# A nanobody at the surface of mouse ACBD5

The starting design was a 118-residue nanobody with no reliably predicted way of sitting on its target, the ACB domain of mouse acyl-CoA-binding domain-containing protein 5 (ACBD5). All structures and binding outcomes here were computed, not measured in an assay.

Target sequence: YETRFEAAVKVIQSLPKNGSFQPTNEMMLKFYSFYKQATEGPCKLSRPGFWDPIGRYKWDAWSSLGDMTKEEAMIAYVEEMKKIIETMPM

Starting nanobody: EVQLVESGGGLVQPGGSLTLSCAASGFTFSGLLVAWYRQAPGKKRELVAGIDPYGNTFIMDSVKGRFTISRDNAKNSVYLQMNSLRAEDTAVYYCAALLDVMKNEYYWGQGTLVTVSS

Predicted structure:
Amino acid sequence: YETRFEAAVKVIQSLPKNGSFQPTNEMMLKFYSFYKQATEGPCKLSRPGFWDPIGRYKWDAWSSLGDMTKEEAMIAYVEEMKKIIETMPM
Amino acid sequence: EVQLVESGGGLVQPGGSLTLSCAASGFTFSGLLVAWYRQAPGKKRELVAGIDPYGNTFIMDSVKGRFTISRDNAKNSVYLQMNSLRAEDTAVYYCAALLDVMKNEYYWGQGTLVTVSS
């Protein structure tokens, strides 16, 4: 799982930002949340204050995964990458 | 090209109202966190209000009950309704959009001046 997960992280980081493919923040937040859960486990941080709306947005995504295990999060990351790749224009 | 254009600023008397608009071109506001910030002379830029992609809003305490943020995805625009304006609301108001959540950076508009004076 870890080797496939690390490879998937590199694929997502290298996705083109222009042309016919424009990943949404919702797509990227899924990858962010699975990444944080896979590397750090369930969110234990307090929700950021209102003055940090970006931090709140990212915290909400990570916190929503609840008790998902690190291994489950690695698998979810890889499966989400596969869905994105299957729908990307070439 | 990505562009944010604020409009609706101007001179208004205390107690008056203004509606600020932020129109996006080169990208779509739907699915983005968008916020309004303001900067008064000699002060640092401060968050006024924001709206996330799910429709949740956040508004600074000093303008709560007076300002409302909304979005209209069909017009690719975000609005700040400012009511019961006070002299302390005088500032340049900036629209900011979170284009790439992984970069933790807003893309900023040029700003629109609001002056509240008798």

Residues are numbered sequentially along each chain, without an antibody numbering scheme. Each design was compared with the baseline, meaning the best design up to that point.

## The CDR1 and CDR3 loops

With binder Leu33 swapped to Tyr in CDR1, recognition of the target was predicted to deteriorate. The swap replaced a branched aliphatic side chain with a larger aromatic one. Neither version could be placed reliably on the target, so contacts offered no explanation.

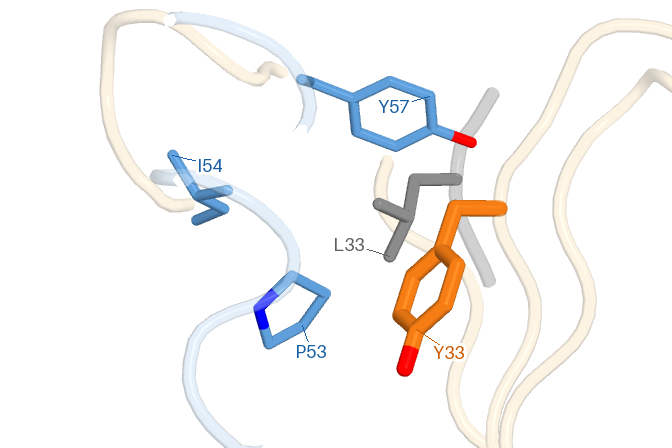
Binder Leu33 to Tyr, with the old side chain in gray, the new one in orange, and target Pro53, Ile54 and Tyr57 in blue. Dashes in these pictures mark polar contacts in a single prediction; a bond that most other predictions lack is treated as absent in the text.

Carrying Leu98 to Ile in CDR3, the binder formed a weaker predicted interaction than the baseline did. Isoleucine branches closer to the backbone and may have restricted the loop's shape, but both poses were too uncertain to tell.

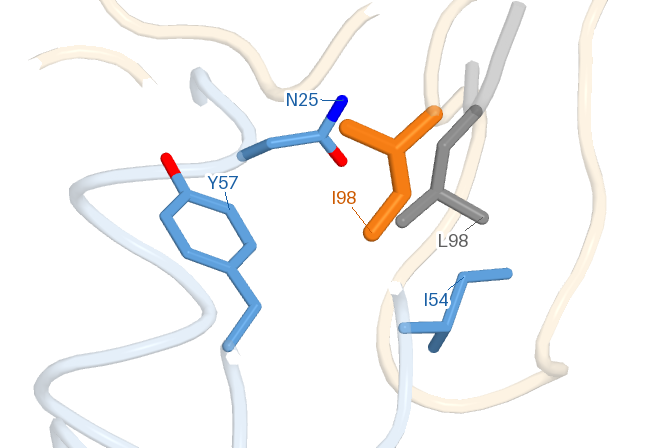
Binder Leu98 to Ile, shown with target Asn25, Ile54 and Tyr57.

When the binder carried Tyr106 to Ala, also in CDR3, its computed affinity fell. An aromatic side chain shrank to a methyl group, leaving less surface for packing, though no dependable pose showed whether a contact was lost.

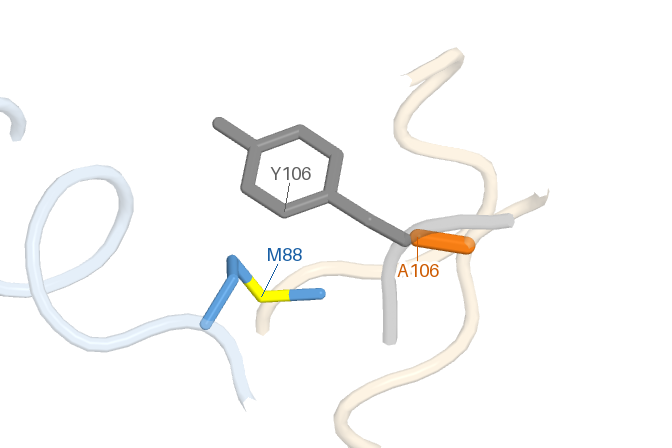
Binder Tyr106 to Ala with target Met88, the old binder overlaid on the new pose.

Swapping binder Tyr106 to Leu made predicted binding weaker. Leucine kept hydrophobic bulk while giving up the ring and hydroxyl. The binder's placement again remained unresolved.

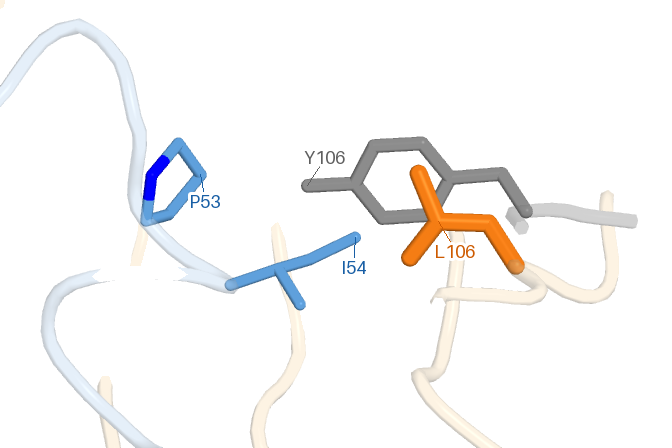
Binder Tyr106 to Leu, shown with target Pro53 and Ile54.

The binder bearing Gly31 to Ile in CDR1 was modelled to engage the target less tightly than the baseline. Glycine allows backbone shapes that isoleucine disfavors, a possible reason that could not be checked without a settled pose.

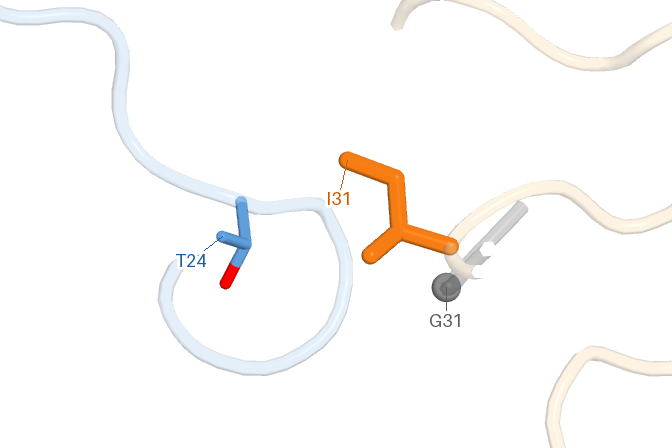
Binder Gly31 to Ile, shown with target Thr24.

The predicted effect of binder Val101 to His in CDR3 was detrimental. A small hydrophobic group became a larger, polar ring, with no trustworthy contacts to interpret. The starting design remained the baseline.

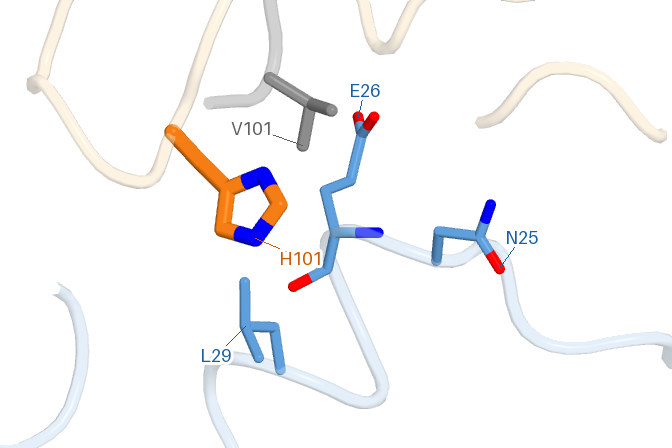
Binder Val101 to His with target Asn25, Glu26 and Leu29, the old binder overlaid on the new pose.

## CDR2 and the base of CDR3

With binder Pro53 swapped to Ala in CDR2, recognition was predicted to improve. The nanobody now had a credible pose, in which Ala53 only grazed target Tyr57. So light a contact suggested that the benefit came from freeing the loop of proline's rigid ring. This design became the baseline.

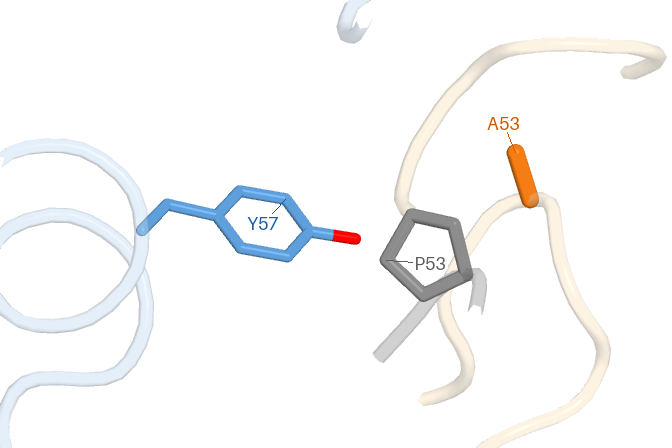
Binder Pro53 to Ala, shown with target Tyr57.

Carrying Tyr106 to Val, the binder formed a predicted interaction that roughly matched the baseline's. Tyrosine had rested against target Ile54, which valine hardly reached. Elsewhere, binder Leu47 met target Trp51 and binder Leu98 met target Tyr57, while binder Phe27 left target Gln22. These changes may have cancelled out, and Tyr106 was retained.

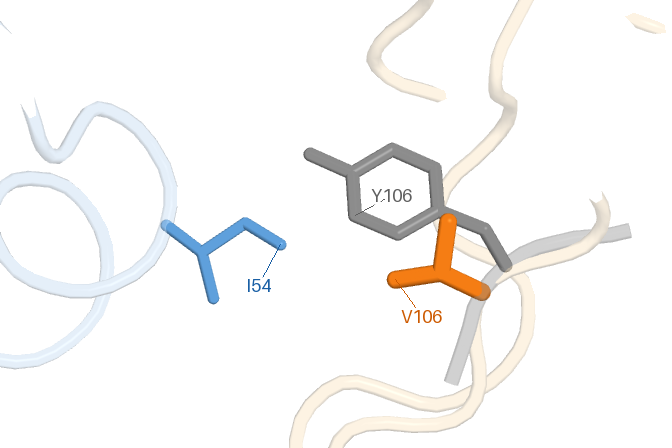
Binder Tyr106 to Val, shown with target Ile54.

When the binder carried Tyr54 to Asp in CDR2, its expected affinity fell. Tyrosine had hydrogen-bonded to target Glu26, whereas the aspartate design had no well-defined pose. A shorter, negative side chain was probably a poor partner for that acidic residue.

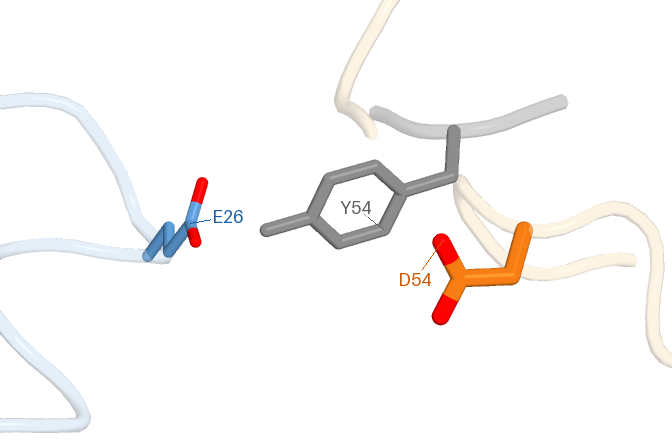
Binder Tyr54 to Asp, shown with target Glu26.

Swapping binder Tyr106 to Arg made predicted binding far weaker. The ring that lay against target Ile54 gave way to a flexible, charged chain, and the pose became uncertain. Placing a charge beside that nonpolar side chain may have been costly.

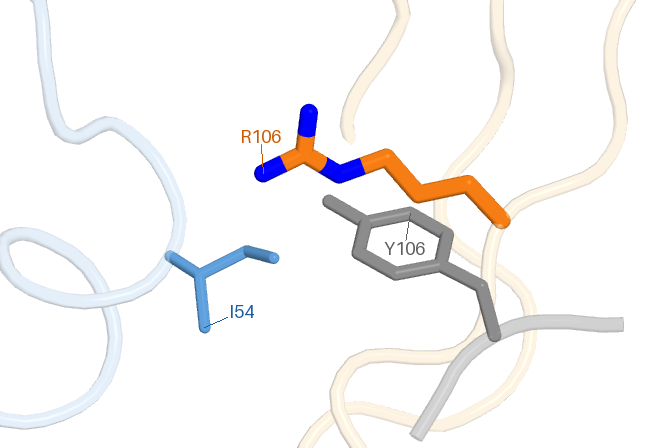
Binder Tyr106 to Arg, shown with target Ile54.

## Around target Tyr57 and the neighboring binder loops

The binder bearing Asp52 to Tyr in CDR2 was predicted to engage the target far more tightly than the baseline. Aspartate had leaned on target Tyr57. Tyrosine kept that contact, packed against target Pro53 and hydrogen-bonded to its backbone, so its longer reach probably helped.

Binder Leu47 and Leu98 also gained packing with target Trp51 and Tyr57, respectively, and the backbone of binder Met102 hydrogen-bonded to target Lys58. Binder Tyr54 lost its bond to target Glu26. Tyr52 joined Ala53 in the baseline.

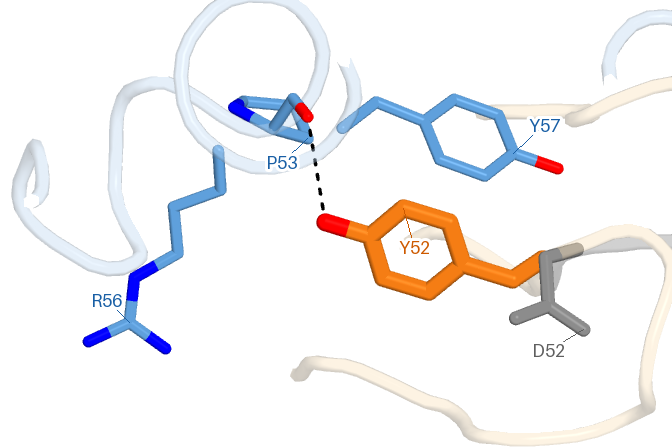
Binder Asp52 to Tyr, shown with target Pro53, Arg56 and Tyr57.

The computed effect of binder Tyr52 to Arg was favorable. Arginine gave up the contacts with target Pro53, stayed against target Tyr57 and formed a salt bridge with target Asp60, although it also approached the positive target Arg47.

Three other contacts disappeared: binder Leu98 with target Tyr57, binder Asp100 with target Lys17, and the backbone bond from binder Met102 to target Lys58. The salt bridge apparently outweighed these costs, and Arg52 was carried forward.

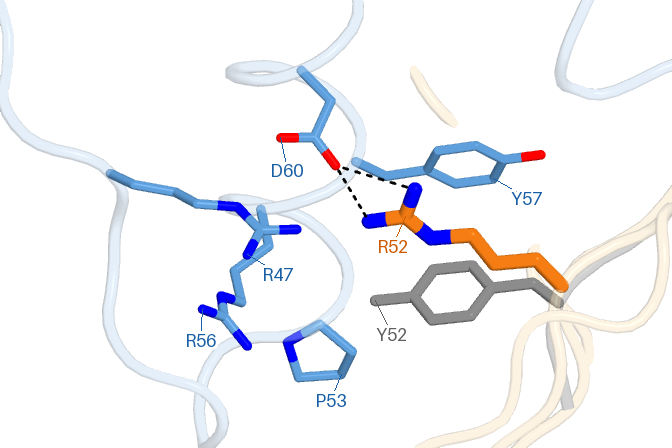
Binder Tyr52 to Arg, shown with target Arg47, Pro53, Arg56, Tyr57 and Asp60.

With binder Phe29 swapped to Leu in CDR1, recognition was predicted to improve. Neither side chain touched the target consistently, so contacts did not explain the gain, though an effect on loop shape was possible. Leu29 entered the baseline alongside Arg52 and Ala53.

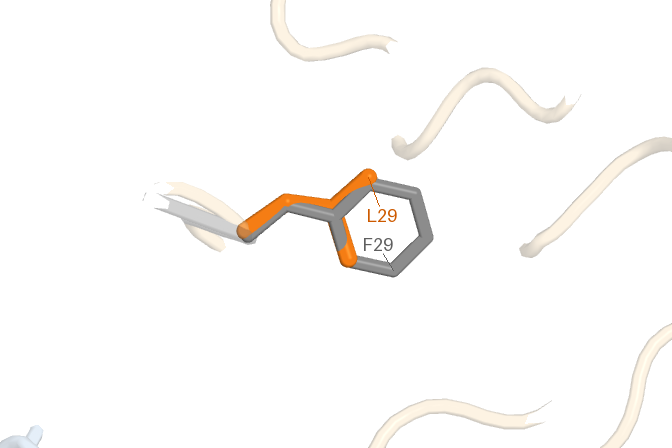
Binder Phe29 to Leu, with no target residue near enough to draw.

Carrying Arg52 to Trp, the binder formed a far weaker predicted interaction than the baseline did. Tryptophan lay against target Pro53 and Tyr57 but could not form the salt bridge to target Asp60. The pose shifted, and binder Met102 came away from target Met28. Aromatic packing seemed a poor substitute for the charge pair.

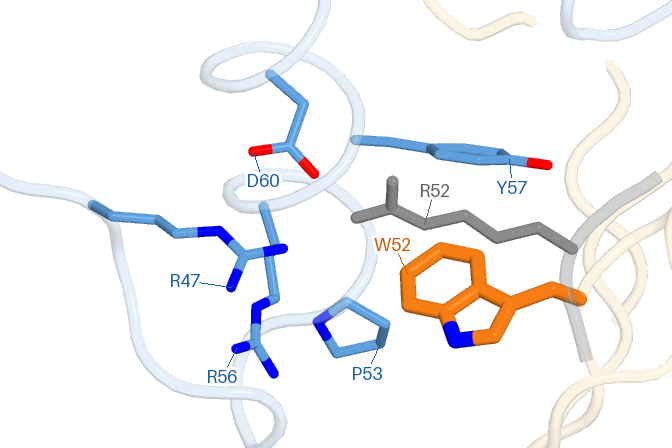
Binder Arg52 to Trp, shown with target Arg47, Pro53, Arg56, Tyr57 and Asp60.

When the binder carried Arg52 to Asn, its computed affinity fell sharply. The short, neutral amide still touched target Tyr57 and avoided the like-charge encounter with target Arg47, but the salt bridge was gone. New packing of binder Leu98 against target Tyr57, and of binder Val101 against target Asn25, apparently could not compensate. Arg52 stayed.

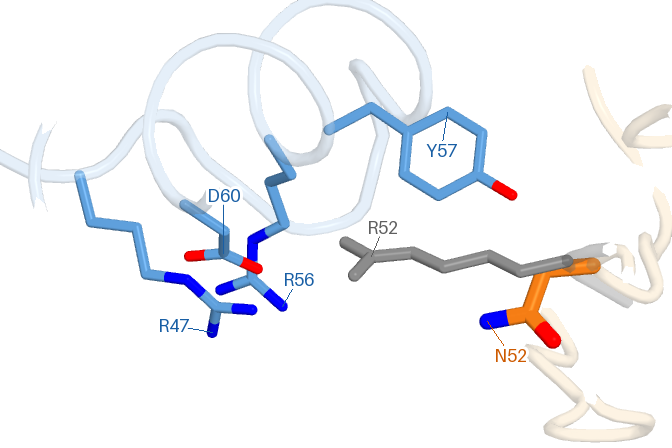
Binder Arg52 to Asn, shown with target Arg47, Arg56, Tyr57 and Asp60.

## Side chains near target Ile54

Swapping binder Leu33 to Val made predicted binding far weaker. Valine preserved leucine's backbone hydrogen bond to target Asn25 and its contact with target Tyr57, and it also touched target Ile54. Binder Asp100 gained packing against target Lys17.

However, binder Leu47 lost target Trp51, and binder Arg52 no longer sat near target Arg47 or bridged to target Asp60. The shorter side chain may have altered how the nanobody was seated, at the expense of contacts elsewhere. Leu33 was kept.

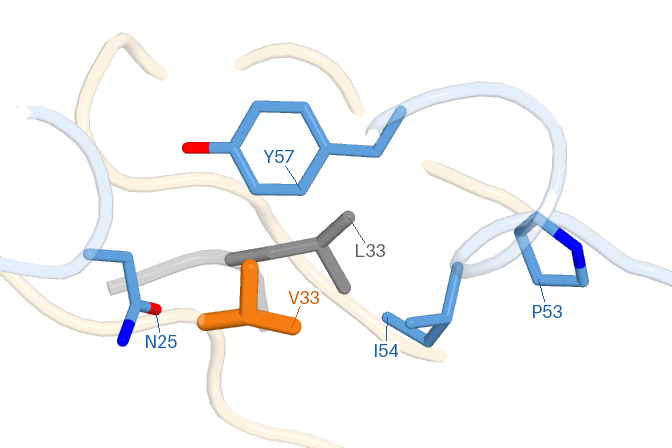
Binder Leu33 to Val, shown with target Asn25, Pro53, Ile54 and Tyr57.

The binder bearing Tyr106 to Trp was modelled to engage the target less tightly than the baseline. Both rings rested on target Ile54, but target Lys58 lost its hydrogen bonds to binder Asn104 and the backbone of binder Val101. The larger ring may have nudged CDR3 out of position, and the swap was not kept.

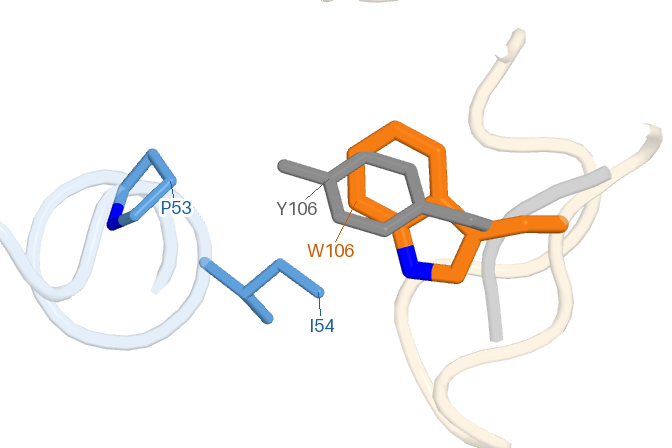
Binder Tyr106 to Trp, shown with target Pro53 and Ile54.

## The whole interface

The best design overall combined Phe29 to Leu, Asp52 to Arg and Pro53 to Ala. Its predicted binding was far better than that of the start, and its interface was modelled with confidence.

Final nanobody: EVQLVESGGGLVQPGGSLTLSCAASGFTLSGLLVAWYRQAPGKKRELVAGIRAYGNTFIMDSVKGRFTISRDNAKNSVYLQMNSLRAEDTAVYYCAALLDVMKNEYYWGQGTLVTVSS

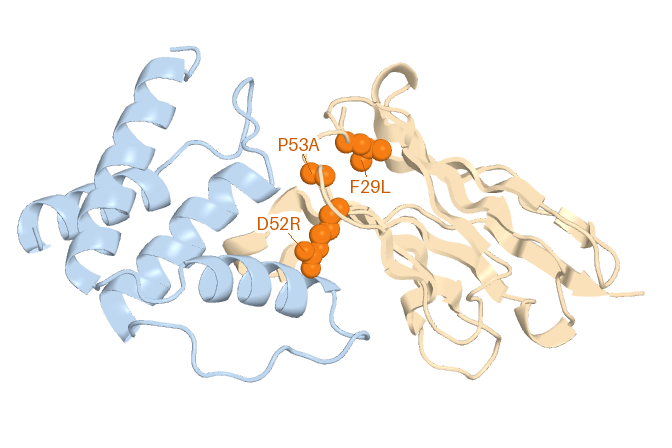
The whole final complex, with the target in pale blue, the binder in pale orange and the side chains that differ from the start as orange spheres.

In CDR2, the predictions favored a long, positive side chain at binder position 52, able to lie against target Tyr57 and reach target Asp60. Beside it, they preferred alanine to proline at binder position 53, and tyrosine to aspartate at position 54, facing target Glu26.

In CDR1, they favored Gly31 and Leu33, whose backbones hydrogen-bonded to target Asn25, as did that of Leu98 in CDR3. Leucine was also preferred at binder position 29, despite making no steady contact.

Hydrophobic side chains supplied much of the remaining interface, though several were never varied. Binder Leu47, Phe58 and Met60 covered the target patch of Phe50, Trp51 and Pro53, while binder Val101 and Met102 together met target Met28, Leu29 and Tyr32. Binder Leu98, Asn104 and Tyr106 gathered around target Ile54. CDR3 also provided hydrogen bonds to target Lys58 and a salt bridge from binder Asp100 to target Lys17.

The predictions argued most strongly against replacing binder Arg52 with tryptophan or asparagine, shortening Leu33 to valine, or placing arginine at position 106, where only valine roughly matched tyrosine. Extra packing was not favored when it came at the cost of the salt bridge to target Asp60.